Q: The target is the CARD domain of mouse NACHT, LRR and PYD domains-containing protein 1b, allele 1.

Target sequence: HFMDQHREQLVARVTSVDPLLDKLHGLVLNEESYEAVRAENTNQDKMRKLFNLSRSWSRACKDLFYQALKETHPHLVMDLLEKS

Starting minibinder: SREQRELAAVHEALMKLIEKVRKEGRKLGKEVEGGSKKKRAERIEKLAQVFIPQVLKILRDIPPSQVTPAKERFLARHVRSSIAQHVADYLS

The predicted pose of the binder on its target:
Amino acid sequence: HFMDQHREQLVARVTSVDPLLDKLHGLVLNEESYEAVRAENTNQDKMRKLFNLSRSWSRACKDLFYQALKETHPHLVMDLLEKS
Amino acid sequence: SREQRELAAVHEALMKLIEKVRKEGRKLGKEVEGGSKKKRAERIEKLAQVFIPQVLKILRDIPPSQVTPAKERFLARHVRSSIAQHVADYLS
């Protein structure tokens, strides 16, 4: 899946993490997970926590993450697609 | 837990919807082969309008306090994007 293929680049380059989490809240992230990720101190740690949670995600959840990522970070997604 | 059951219900319903979208998107790809980009876009939107009420129905099976206009718009965009991708996959 795109998110698994680009884990390191996404951890390094995603900056608008809270807007991304807001899109996932209630669909992919339950309240506890949403708050736990938001509580991390840096974008990198937020993304690392999110990827740890993603180990249990179905394909549908990962597709929703991809949609949310395209909306919040369209240029990052385009760049990673060109390099793959 | 109650939260895990809610996510599982969303996952199951979304997996079924994705399968339907995939099947109908592929069928649409065949129907619009050789058509204009504008005609394909019109057909994709028409098909999305069939699926979007089904998305809203799935959300009603989850506590309604979590159904917001922003979340509905996000899922509607996801349906449209998914159909377009499956049409493109068929045509490629």
């Amino acid at each position: 899946h795109f998110m698994d293929q680009h884990r390191e680049q996404l951890v390094a380059r995603v900056t608008s993490v809270d807007p991304l989490l807001d899109k996932l809240h209630g669909l992919v992230l339950n309240e506890e997970s949403y708050e736990a990720v938001r509580a991390e101190n840096t974008n990198q740690d937020k993304m690392r926590k999110l990827f740890n949670l993603s180990r249990s995600w179905s394909r549908a959840c990962k597709d929703l993450f991809y949609q949310a990522l395209k909306e919040t970070h369209p240029h990052l997604v385009m760049d990673l697609l060109e390099k793959s | 837990s109650r939260e895990q059951r809610e996510l599982a219900a969303v996952h199951e319903a979304l997996m079924k919807l994705i399968e339907k979208v995939r099947k109908e998107g592929r069928k649409l790809g065949k129907e619009v082969e050789g058509g204009s980009k504008k005609k394909r876009a019109e057909r994709i939107e028409k098909l999305a309008q069939v699926f979007i009420p089904q998305v809203l129905k799935i959300l009603r099976d989850i506590p309604p306090s979590q159904v917001t206009p922003a979340k509905e718009r996000f899922l509607a965009r996801h349906v449209r994007s998914s159909i377009a991708q499956h049409v493109a996959d068929y045509l490629s």

A: All structures here, and all verdicts on whether a swap strengthens, weakens or maintains binding, are computed rather than measured.

Q: What does L75M do to the binder?

A: It is predicted to be helpful, and this variant becomes the baseline. Leu75, in the binder's third helix, rests against target Leu27. The longer, flexible methionine also reaches target Leu64, which probably extends the hydrophobic packing.

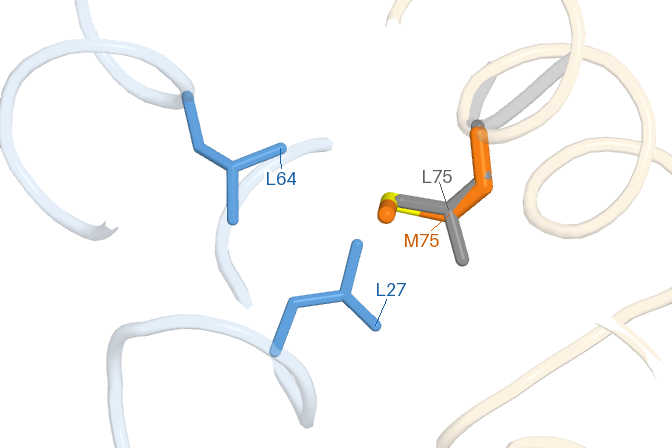
L75M, with the old side chain gray, the new one orange, and target Leu27 and Leu64 blue. Throughout, dashed lines are the polar contacts of just the one model drawn; the text follows the consensus of the predictions, so the two can differ.

Q: What about M15E/S82V?

A: The pair is predicted to be helpful and is kept. In the first helix, binder Met15 lies against target Ala60, Cys61 and Leu64; glutamate instead meets target Arg59 and hydrogen-bonds to the Ala60 backbone. Binder Arg22 also gains a salt bridge to target Asp63. Neither residue at binder position 82 makes lasting contact, but the two swaps' effects cannot be separated.

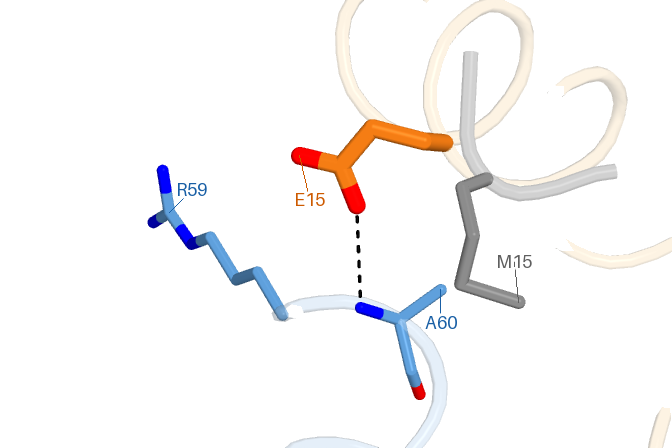
M15E near target Arg59 and Ala60, with the old binder overlaid on the new pose.

Q: And M75L/R77H?

A: This is predicted to be harmless, with no gain, so the baseline stays. Binder Leu75 gives up target Leu64. Replacing binder Arg77 removes both a salt bridge to target Glu71 and a positive charge near target Lys23, so lost attraction and relieved repulsion may offset each other.

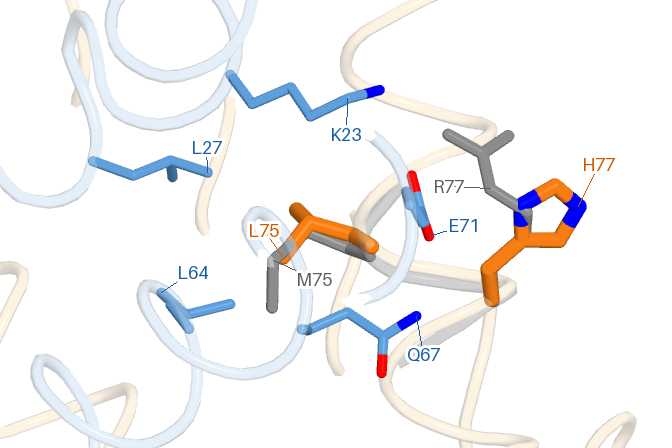
M75L/R77H with target Lys23, Leu27, Leu64, Gln67 and Glu71.

Q: How does L7R/K71A fare?

A: The prediction is neutral, and neither swap is kept. Binder Leu7 only grazes a target loop, where arginine hydrogen-bonds to the Gly26 backbone and meets Asn30. At binder position 71, alanine still touches target Leu27 but loses lysine's hydrogen bonds to the backbone of target Asp22 and His25. One swap may compensate for the other.

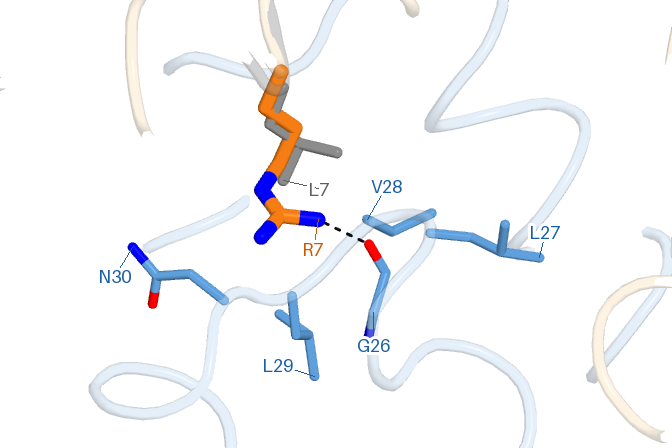
L7R beside the target loop from Gly26 to Asn30.

Q: What happens with R22H/F74L?

A: It is predicted to be very harmful and is dropped. Binder Phe74 spreads across target Lys23, Leu27, Leu64, Gln67, Ala68 and Glu71, and the smaller leucine loses Lys23, Leu27 and Glu71. Histidine at binder position 22 also forfeits the salt bridge to target Asp63. Both losses plausibly matter.

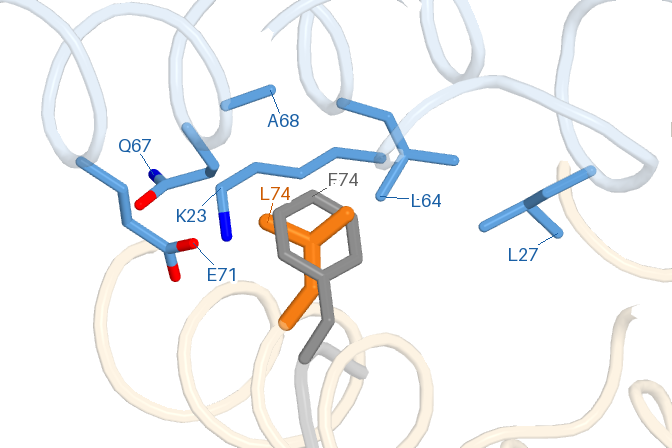
F74L among target Lys23, Leu27, Leu64, Gln67, Ala68 and Glu71.

Q: What about I18F?

A: This first-helix swap is predicted to be helpful and joins the baseline. Neither side chain touches the target consistently here. Binder His11 gains contact with target Val28, but the contacts offer no clear explanation.

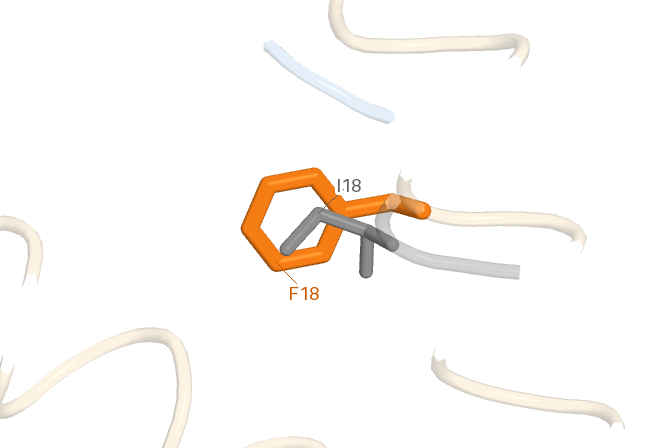
I18F, with no target residue near enough to show.

Q: And E15D/H78V?

A: The pair is predicted to be harmless, leaving the baseline as it is. Binder Asp15 preserves the hydrogen bond to target Ala60's backbone and adds one to target Ser58, so a shorter acid seems to serve. In the third helix, binder Val78 retains histidine's contacts with target Leu64 and Gln67 but loses Asp63.

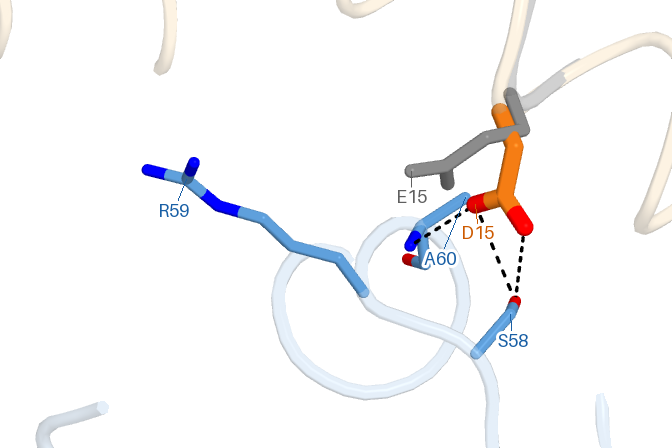
E15D with target Ser58, Arg59 and Ala60.

Q: How does K71R/R77A compare?

A: It is predicted to be slightly helpful, and both swaps carry forward. Binder Arg71 holds the backbone of target His25 but releases Asp22. Binder Ala77 sheds the salt bridge to target Glu71 along with the like charge near target Lys23, again suggesting that this bridge is dispensable.

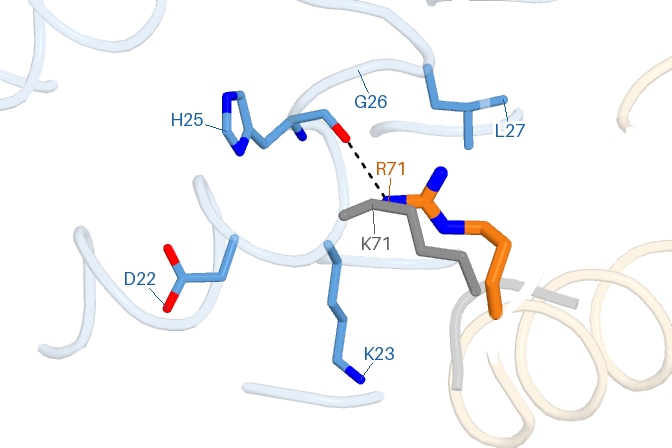
K71R near target Asp22, Lys23, His25, Gly26 and Leu27.

Q: What does H78V do alone?

A: It is predicted to be neutral and is not adopted. Valine again keeps target Leu64 and Gln67 while losing Asp63, and binder Phe18 now touches target Ala60. The histidine ring appears unnecessary.

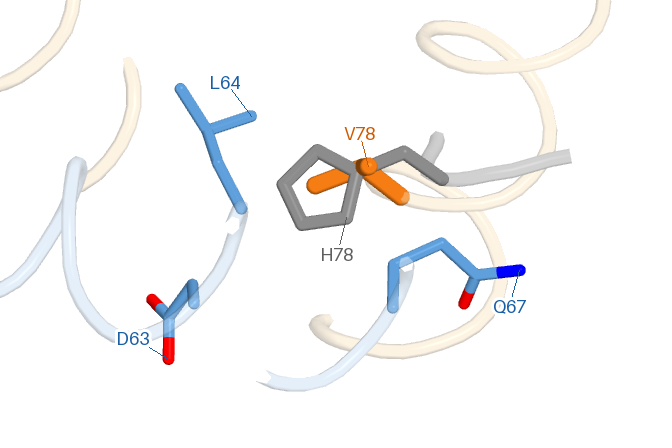
H78V against target Asp63, Leu64 and Gln67.

Q: What about V10F/P63L/R71K?

A: Together they are predicted to be slightly helpful, making a new baseline. Binder Phe10 reaches the hydrophobic target Leu27, whereas valine has no stable contact. Binder Leu63, in a loop, only brushes the target, and binder Lys71 regains the backbone of target Asp22. No single swap can take the credit.

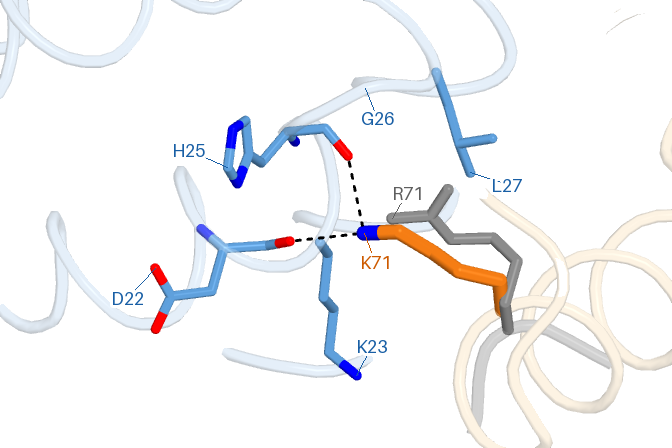
R71K near target Asp22, Lys23, His25, Gly26 and Leu27.

Q: And R22Y?

A: That swap is predicted to be harmful, so arginine stays. Binder Arg22 pairs with target Asp63 and lies against target Arg59 despite their like charges. Uncharged tyrosine holds neither, suggesting that arginine's contacts outweigh the repulsion.

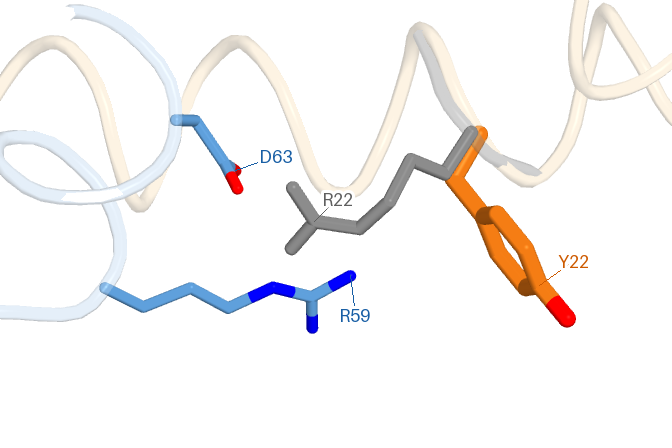
R22Y with target Arg59 and Asp63.

Q: How does L63F/Q66I fare?

A: These loop swaps are predicted to be harmful and are discarded. Binder Phe63, like leucine, hardly reaches the target, and binder Ile66 meets target Gly26 as glutamine does. The cost may be indirect, since binder Arg22 loses its bridge to target Asp63 and binder Glu15 leaves target Arg59.

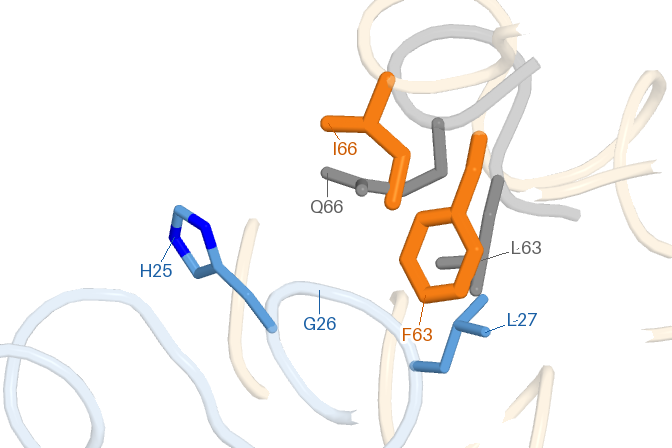
L63F/Q66I beside target His25, Gly26 and Leu27.

Q: What happens with Q4N/H78V?

A: This variant is predicted to be slightly helpful and becomes the baseline. Binder Gln4 skims target Asn30, while the shorter asparagine hydrogen-bonds to it. Binder Val78 here keeps target Asp63, Leu64 and Gln67. Since H78V alone is neutral on an earlier baseline, the gain may come from Q4N or from the combination.

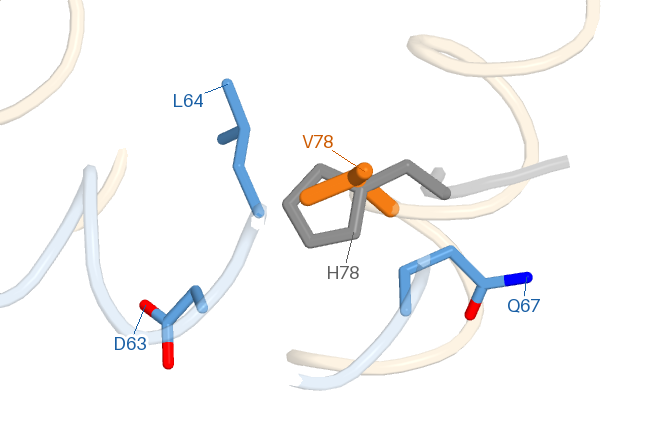
H78V with target Asp63, Leu64 and Gln67.

Q: And A77N?

A: It is predicted to be harmless but no better, so alanine remains. Both side chains rest on target Gln67, and the added amide finds no hydrogen bond to the target.

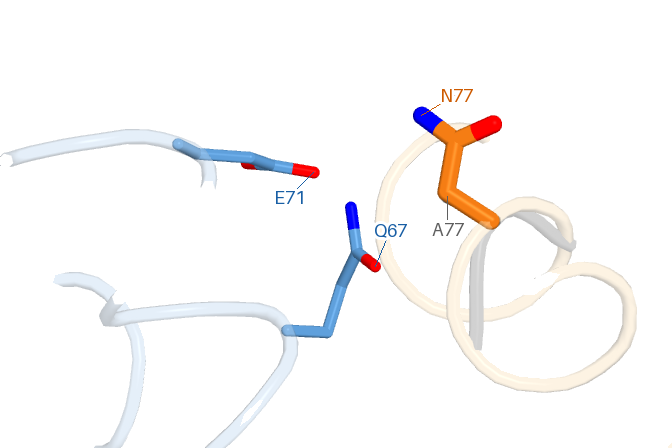
A77N near target Gln67 and Glu71.

Q: Which variant ranks best overall?

A: The one carrying Q4N/V10F/M15E/I18F/P63L/L75M/R77A/H78V/S82V. Together these swaps are predicted to be very helpful relative to the start, and the interface is modelled with confidence.

Its sequence: SRENRELAAFHEALEKLFEKVRKEGRKLGKEVEGGSKKKRAERIEKLAQVFIPQVLKILRDILPSQVTPAKERFMAAVVRSVIAQHVADYLS

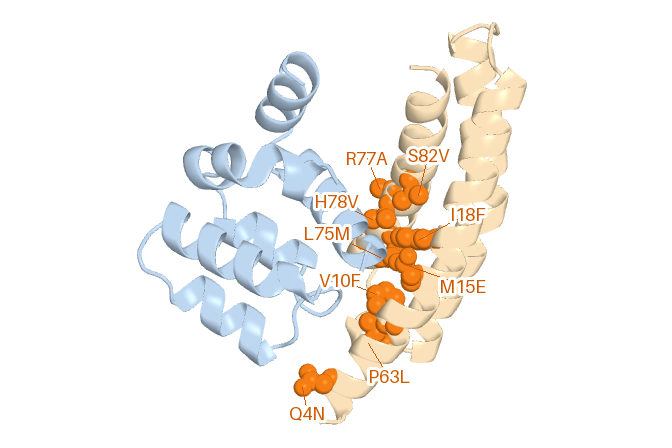
The final complex, with the target pale blue, the binder pale orange and the changed side chains as orange spheres.

Q: What does this target want from a binder?

A: The predictions favor hydrophobic cover over target Leu27 and Leu64, supplied by the binder's first and third helices. A broad aromatic at binder position 74 spans both. Binder Leu7 and Phe10 join it on target Leu27, and binder Leu14, Phe18, Met75 and Val78 on target Leu64.

Around that patch, they favor polar partners: an acid at binder position 15 for target Ala60's backbone, arginine at 22 for target Asp63, and perhaps asparagine at 4 for target Asn30. Binder positions 71, 77 and 78 tolerate different side chains.

They disfavor tyrosine in place of binder Arg22, the loop pair L63F/Q66I and, most strongly, shrinking binder Phe74 while also giving up Arg22.